Interviewer: The target is cerato-platanin from Rhodofomes roseus: MFPYAYSLLLLAAAATPAIFAQTEVVVYQNLSPNYDVSSTSVSTVTCAALLNPPYKTFGELPYFPYLAGASFISEGGTAECGSCWQLTSANGTINVVLINHADNGFDVGHTAFNDLTDHGAFLYSSVNATATQLDASVCGL

The starting minibinder is: MSDPDEYFRRLASLSPEELRASVEGADDEQLIAQADMLSQYEFLRSFTPEQQAALPPEDQELLPAGIRHPEVVELLAEFVRAEMLARRAAAQ

Here is the predicted structure of the unmutated complex.
């Protein structure tokens, strides 16, 4: 139907967003905070000042439960609060919104980690993923 | 899972070989559901009592049910983990 030139245009567009992709560890977080618990107060995370107002709990966030921490978010919050990141592993791709500090790489909750790893939360405590920053509007902040 | 305690009691009535065969014979959807339940159970065990009290009611039922059936939960976890890894290796 359409010529091969359509495929070349798609490659050029895709290459621009991926220039800054980097391999990061993504850790399954099962302690503090639990990103899957909708009633959790946003006051418990590093980026609280960005989130409240208007959001009081994790469940009110537009991208819940795909919430994450990252090591490059300093305690006290940084400009990267509310940024949106695509994480791609061998078994899946997710987008997450950064709301918190993590000790290493990214940390995510049960739902996000299972989607990233195709139900691998039972098998792995962490995986490597390619992390690419997206426009913040993709994660709804 | 409507009744985690009844579920574990049923599994506890199986011999280890019967339990292994049940896991190995599960279709992918059933195996994944078992793995998701077991990962949730292991996750919940790491919570403080205050954190546990804040969970949805269905999660609160899973934790004590698993605690009451420690041997079958351990065997099920071993067999489910092994079978999932085997199927992933075969799919490569």
């Amino acid at each position: 139907m359409f010529p091969y030139a359509y495929s070349l245009l798609l490659l050029a567009a895709a290459a621009t967003p991926a220039i800054f992709a980097q391999t990061e560890v993504v850790v399954y977080q099962n302690l503090s905070p639990n990103y899957d618990v909708s009633s959790t107060s946003v006051s418990t995370v590093t980026c609280a000042a960005l989130l409240n107002p208007p959001y009081k709990t994790f469940g009110e966030l537009p991208y819940f439960p795909y919430l994450a921490g990252a090591s490059f978010i300093s305690e006290g919050g940084t400009a990267e609060c509310g940024s949106c990141w695509q994480l791609t592993s061998a078994n899946g791709t997710i987008n997450v919104v950064l709301i918190n500090h993590a000790d290493n790489g990214f940390d995510v909750g049960h739902t996000a980690f299972n989607d990233l790893t195709d139900h691998g939360a039972f098998l792995y405590s962490s995986v490597n993923a390619t992390a690419t920053q997206l426009d913040a509007s993709v994660c709804g902040l | 899972m409507s009744d985690p305690d009844e579920y574990f009691r049923r599994l506890a009535s199986l011999s280890p070989e019967e339990l292994r065969a049940s896991v190995e014979g599960a279709d992918d959807e059933q195996l994944i559901a078992q793995a998701d339940m077991l990962s949730q159970y292991e996750f919940l065990r790491s919570f403080t009592p205050e954190q546990q009290a804040a969970l949805p009611p269905e999660d609160q039922e899973l934790l004590p049910a698993g605690i009451r059936h420690p041997e079958v939960v351990e065997l099920l976890a071993e067999f489910v983990r092994a079978e999932m890894l085997a199927r992933r290796a075969a799919a490569q």

All structures and binding outcomes here are computed predictions, not measurements.

Would the binder variant E42V/F43L/R81A be a stronger or a weaker candidate?

Designer: Weaker, the predictions suggest. V42 loses the glutamate's contact with target F122, and L43 only grazes target Y28, N30 and N34, where the phenylalanine rests. A81 still touches F122 but lacks the arginine's hydrogen bond to its backbone. All three smaller side chains give something up, so the blame cannot be assigned to one.

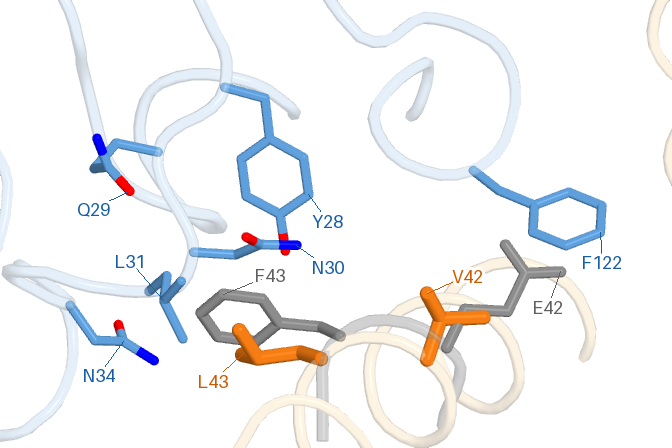
F43L and E42V near target Y28, N30, N34 and F122, with old side chains gray, new ones orange and target residues blue. In every panel, a dashed line is a polar contact in that particular model; the description keeps to bonds found in a majority of the models.

Interviewer: Is D36Y/R88Y a stronger or weaker binder than the starting design?

Designer: Far weaker in prediction, with no reliable placement on the target. In the starting binder, D36 hydrogen-bonds to target N114 and H119, and R88 to the backbone of target T117 and D118. Bulky, uncharged tyrosines may be unable to reproduce those bonds.

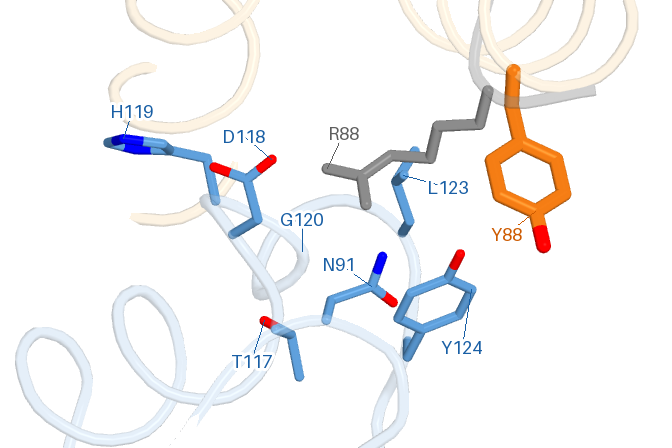
R88Y, overlaid on the earlier design's pose, near target T117, D118 and L123.

Interviewer: Does F43Y/R81M/R88M raise, lower or preserve binding?

Designer: It lowers predicted binding sharply, and the complex is too uncertain to show new contacts. Position 43 gains a hydroxyl, while the methionine side chains cannot donate the hydrogen bonds that both arginines make to the target's backbone. That is a plausible cost, though not an isolated one.

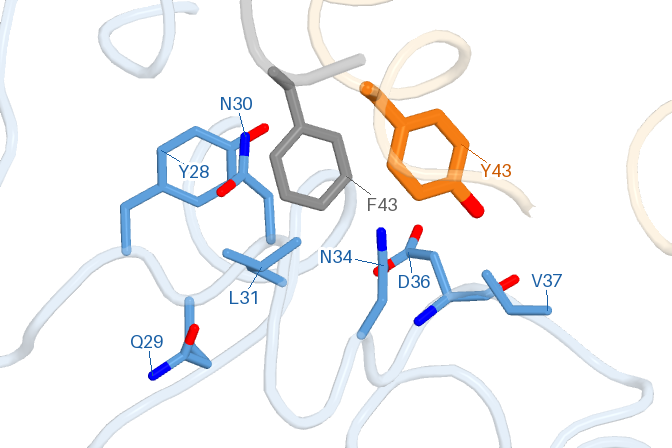
F43Y near target Y28, N30 and N34.

Interviewer: Should S22E/Q40L/M84S be avoided?

Designer: No, it boosts predicted binding and becomes the working design. The replaced positions hardly explain why: before and after, 22 has no stable contact, 40 skims target H110, and 84 lies against target L123. Elsewhere, binder F43, S46 and Q51 gain contacts with target H110, L31 and V37, respectively, so the binder may settle a little differently.

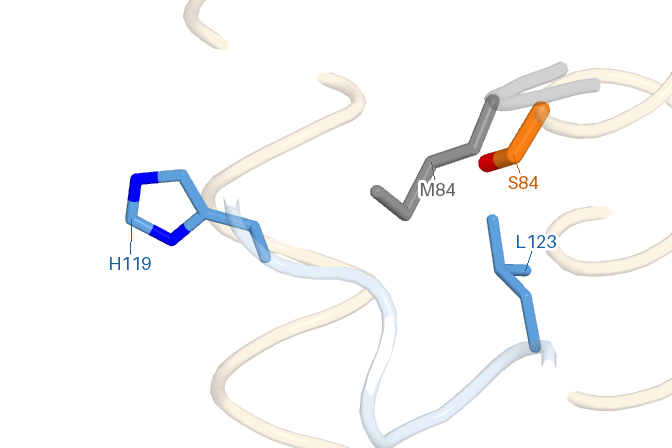
M84S near target H119 and L123.

Interviewer: Does E42I/R88K push affinity up or down?

Designer: Down, as modelled. I42 keeps the contact with target F122. K88 still meets target L123 and bonds to the backbone of D118, but loses the bond to T117. Arginine's broad guanidinium group may bridge neighboring backbone carbonyls better than lysine's single amine, although E42I could also contribute.

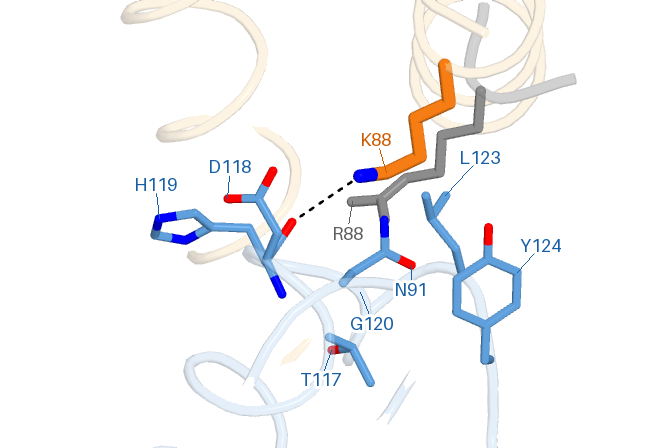
R88K near target T117, D118 and L123.

Interviewer: Would I32T/F47L make a stronger or a weaker candidate?

Designer: Stronger, by prediction, and both replacements join the working design. T32 sits against target H119 as the isoleucine does. L47 only brushes target N34 and V37, whereas the phenylalanine packs against V37. Binder F43 and S46 also lose contacts with target N30 and L31, respectively, so the contacts do not explain the gain.

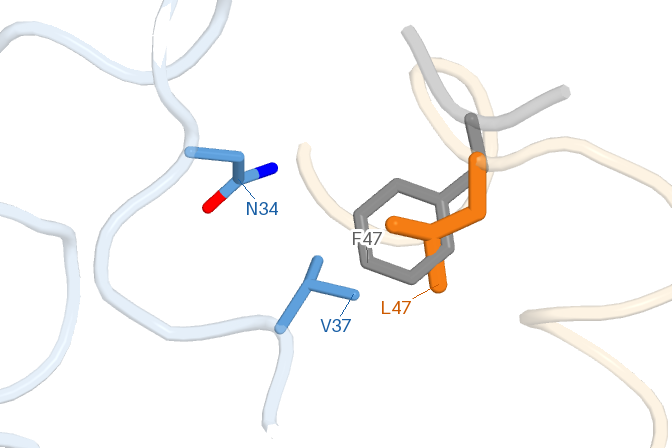
F47L near target N34 and V37.

Interviewer: Is L85Q stronger or weaker than this working design?

Designer: It is predicted to be weaker. The leucine, on binder helix 6, lies against target L123 and Y124. Glutamine keeps the L123 contact and adds a hydrogen bond to that residue's backbone, but loses Y124. Nonpolar coverage of both residues seems worth more here than the extra bond.

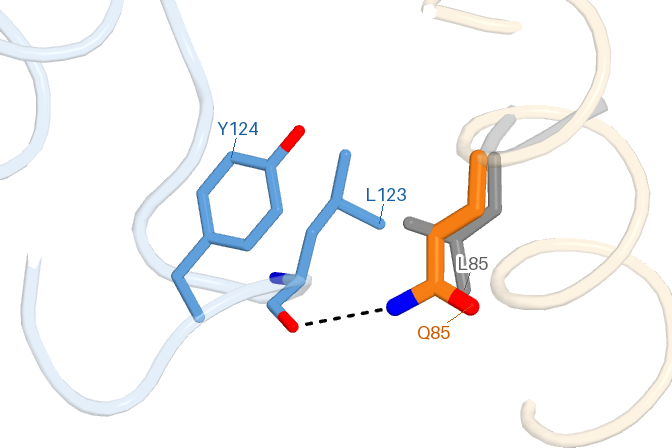
L85Q near target L123 and Y124.

Interviewer: What does D59L/V80M/R88K do to binding?

Designer: It greatly lowers the expected binding, leaving no dependable pose. Binder D59 has no stable target contact to lose, but V80 touches target F122, where a longer methionine might crowd the ring. Lysine at 88 may again weaken the backbone bonding. These effects cannot be separated.

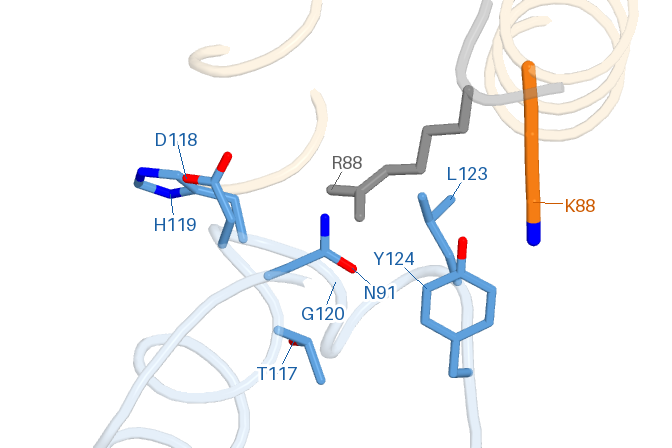
R88K, overlaid on the earlier design's pose, near target T117, D118, L123 and Y124.

Interviewer: Is L40N/L47F/R81Y one to avoid?

Designer: Yes, predicted binding drops steeply. Position 40 still skims target H110, and F47 regains packing against target V37. Y81 touches target F122 and L123 but lacks the arginine's hydrogen bond to the F122 backbone. Added packing may be a poor trade for that bond.

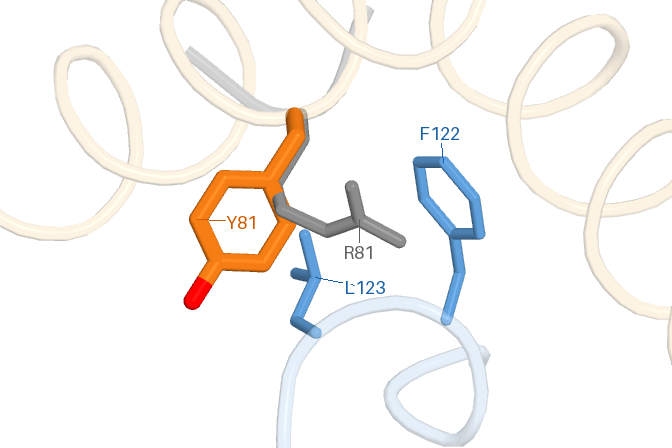
R81Y near target F122 and L123.

Interviewer: Which way does F43N/R81I/L85Y move affinity?

Designer: Far down, in the predictions. N43 bonds to target N34 but gives up the ring's packing against target N34, D36 and H110. I81 touches target F122 without the backbone bond. Y85 keeps target L123 and Y124 and adds a bond to the L123 backbone, while binder S39 and L47 gain contacts with target A121 and V37. The losses at 43 and 81 may outweigh all these additions.

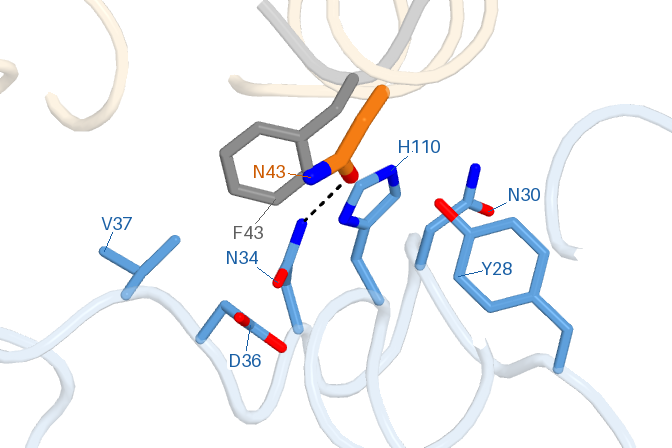
F43N near target N34, D36 and H110.

Interviewer: Would L38Q/F43Y/S46A be a stronger or a weaker candidate?

Designer: Much weaker, as computed, though the contacts change too little to explain it well. Q38 still meets target F122, Y43 keeps the phenylalanine's partners, and position 46 remains marginal. Binder A35 loses F122, while binder S39 gains target A121. One possibility is that a polar glutamine suits the F122 ring less well than leucine.

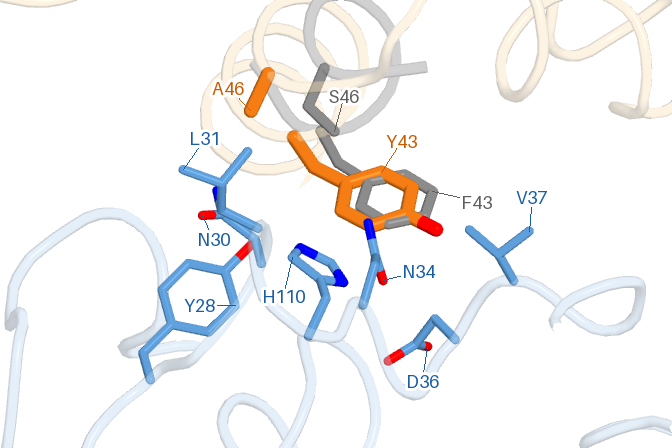
F43Y and S46A near target N30, L31, N34, D36 and H110.

Interviewer: How does G25S/D36E compare with the working design?

Designer: Its predicted binding is weaker. Position 25 makes no lasting contact either way. Binder E36 keeps the hydrogen bond to target H119 but loses the one to N114, and binder A35 loses target F122. The charge is unchanged, so the shorter aspartate probably fits between its two partners better.

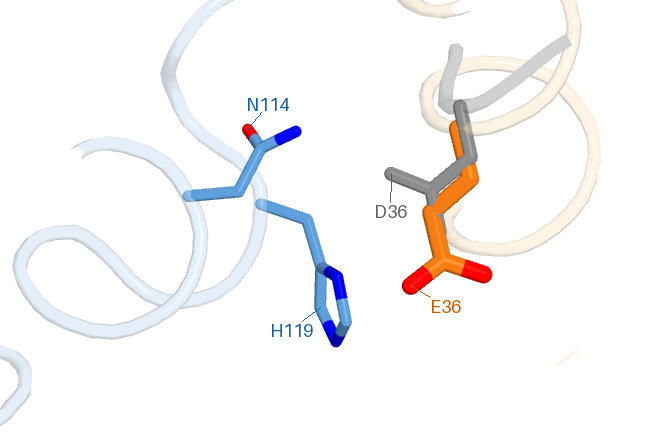
Binder D36E near target N114 and H119.

Interviewer: Does E42P/A77E/V80E raise, lower or preserve binding?

Designer: It lowers modelled binding by a wide margin, with no trustworthy arrangement of the complex. All three original residues touch target F122. Proline could distort binder helix 3, and the two glutamates on helix 6 would put charges beside a nonpolar ring.

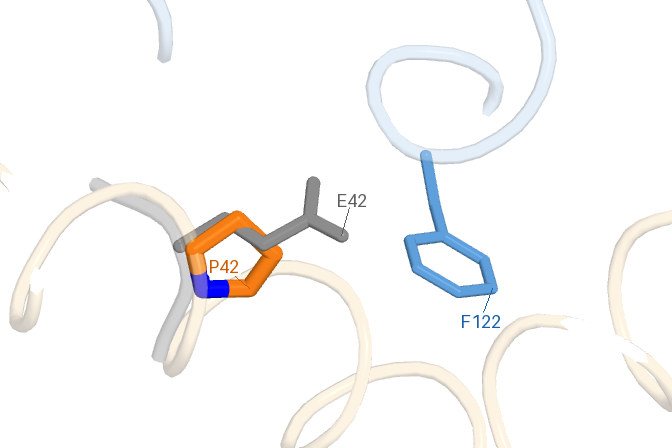
E42P, overlaid on the earlier design's pose, near target F122.

Interviewer: Should S39L/R81L/R88N be avoided?

Designer: Yes, expected binding falls heavily, and the binder's placement is uncertain. In the working design, S39 hydrogen-bonds to target H110, and both arginines bond to the target's backbone. Leucine side chains cannot make such bonds, and asparagine may be too short to stand in at 88.

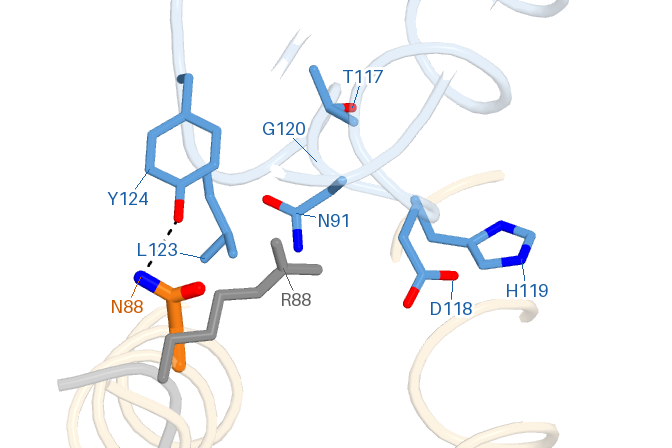
R88N near target T117, D118, L123 and Y124.

Interviewer: Does R88A alone push affinity up or down?

Designer: Down, and the predicted loss is large. Alanine loses the hydrogen bonds to the backbone of target T117 and D118, along with the packing against L123, and only grazes Y124. Binder F43 also loses target N34. This single replacement isolates the importance of R88, which seems to supply both a bonding tip and a long stem for packing.

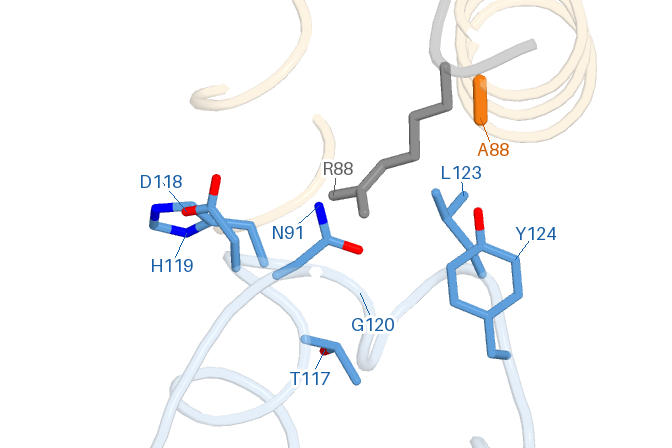
R88A near target T117, D118, L123 and Y124.

Interviewer: Would L38R/L40V/S46E be a stronger or a weaker candidate?

Designer: Far weaker by prediction, and no convincing pose emerges. Binder L38 rests against target F122, whereas L40 and S46 make only glancing contacts. A long, charged arginine beside that ring is a reasonable suspect, but the other replacements may matter too.

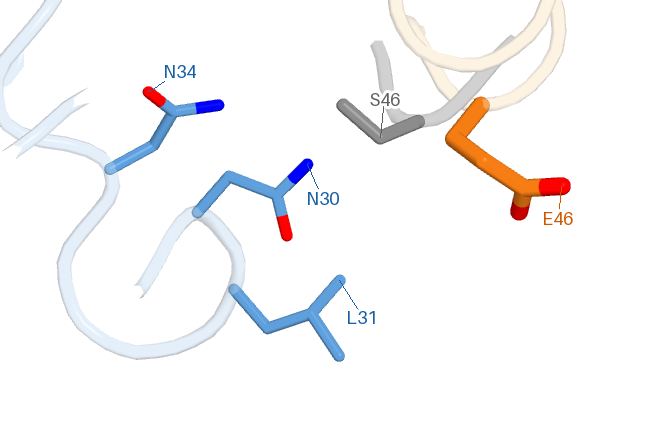
S46E, overlaid on the earlier design's pose, near target N30, L31 and N34.

Interviewer: Is L40M/L47D/R88Y stronger or weaker than the working design?

Designer: Much weaker, as modelled, with the new contacts unresolved. The two leucines touch the target only lightly, while R88 holds the backbone of target T117 and D118. Given the alanine result, losing the arginine could be enough, though a new charge near target V37 might add to the cost.

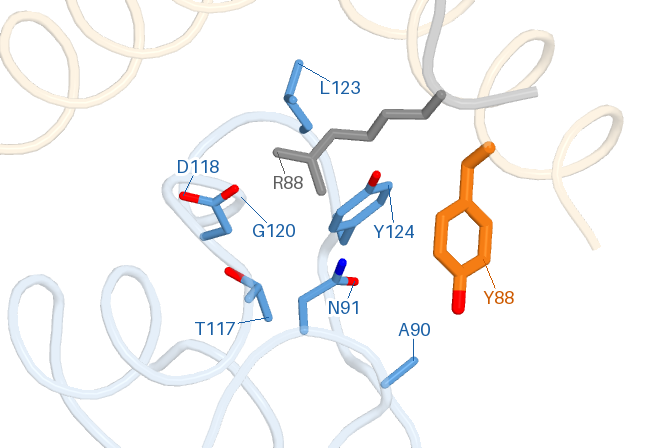
R88Y near target T117, D118, L123 and Y124.

Interviewer: Does S46N raise, lower or preserve binding?

Designer: It raises predicted binding and enters the working design. The serine, on binder helix 3, only brushes target N30 and N34. Asparagine hydrogen-bonds to N30 and packs against target L31. Its longer amide side chain apparently reaches a loop that serine scarcely engages.

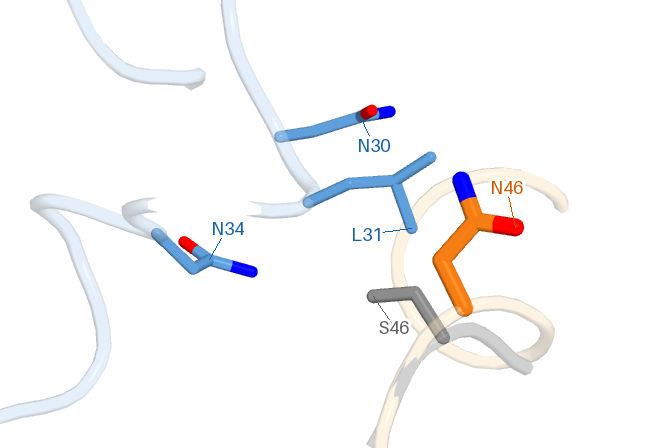
S46N near target N30, L31 and N34.

Interviewer: Should Q51M be avoided?

Designer: Yes, predicted binding drops, so Q51 stays. Both side chains, on binder helix 4, lie against target V37, and the contacts do not explain the difference. A more hydrophobic residue is not automatically better beside a nonpolar partner.

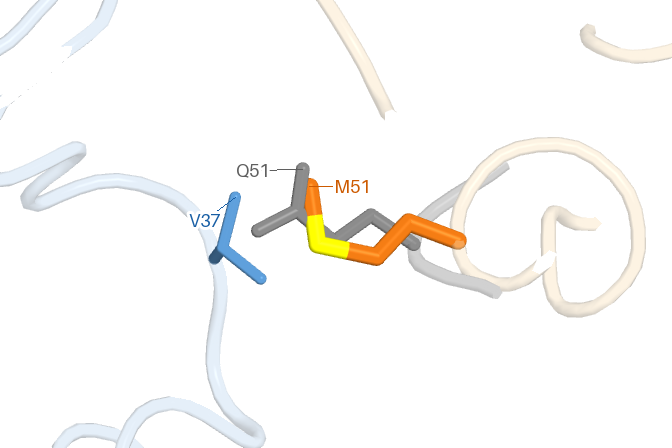
Q51M near target V37.

Interviewer: Which design comes out best overall?

Designer: The one carrying S22E/I32T/Q40L/S46N/F47L/M84S. It is predicted to bind far better than the start, with a confidently modelled interface. Its sequence is: MSDPDEYFRRLASLSPEELRAEVEGADDEQLTAQADMLSLYEFLRNLTPEQQAALPPEDQELLPAGIRHPEVVELLAEFVRAESLARRAAAQ

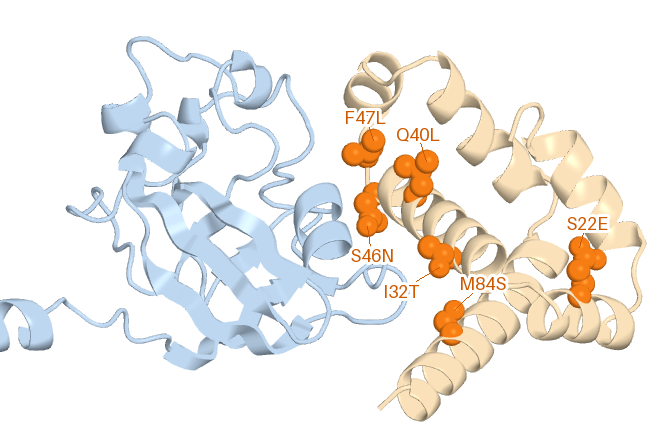
The whole final complex, with the target pale blue, the binder pale orange and side chains that differ from the start as orange spheres.

Interviewer: What does this target want from a binder?

Designer: The predictions favor a largely nonpolar seat for target F122, formed by binder A35, L38, S39 and E42 on helix 3 and A77, V80 and R81 on helix 6. Beside it, a small serine suffices at 84, and leucine at 85 covers target L123 and Y124.

Around that seat, they favor hydrogen bonds from side chains of suitable reach. The clearest cases are arginine at 88, for the backbone of target T117 and D118, and asparagine at 46, for target N30. Glutamine is preferred to methionine at 51. Combined replacements suggest, less directly, keeping aspartate at 36 for target N114 and H119, serine at 39 for target H110, arginine at 81 for the F122 backbone, and phenylalanine at 43 against target N34, D36 and H110.

They disfavor variants that replace either arginine, put proline in helix 3, add charged or polar groups around target F122, or gain a hydrogen bond at the expense of existing packing.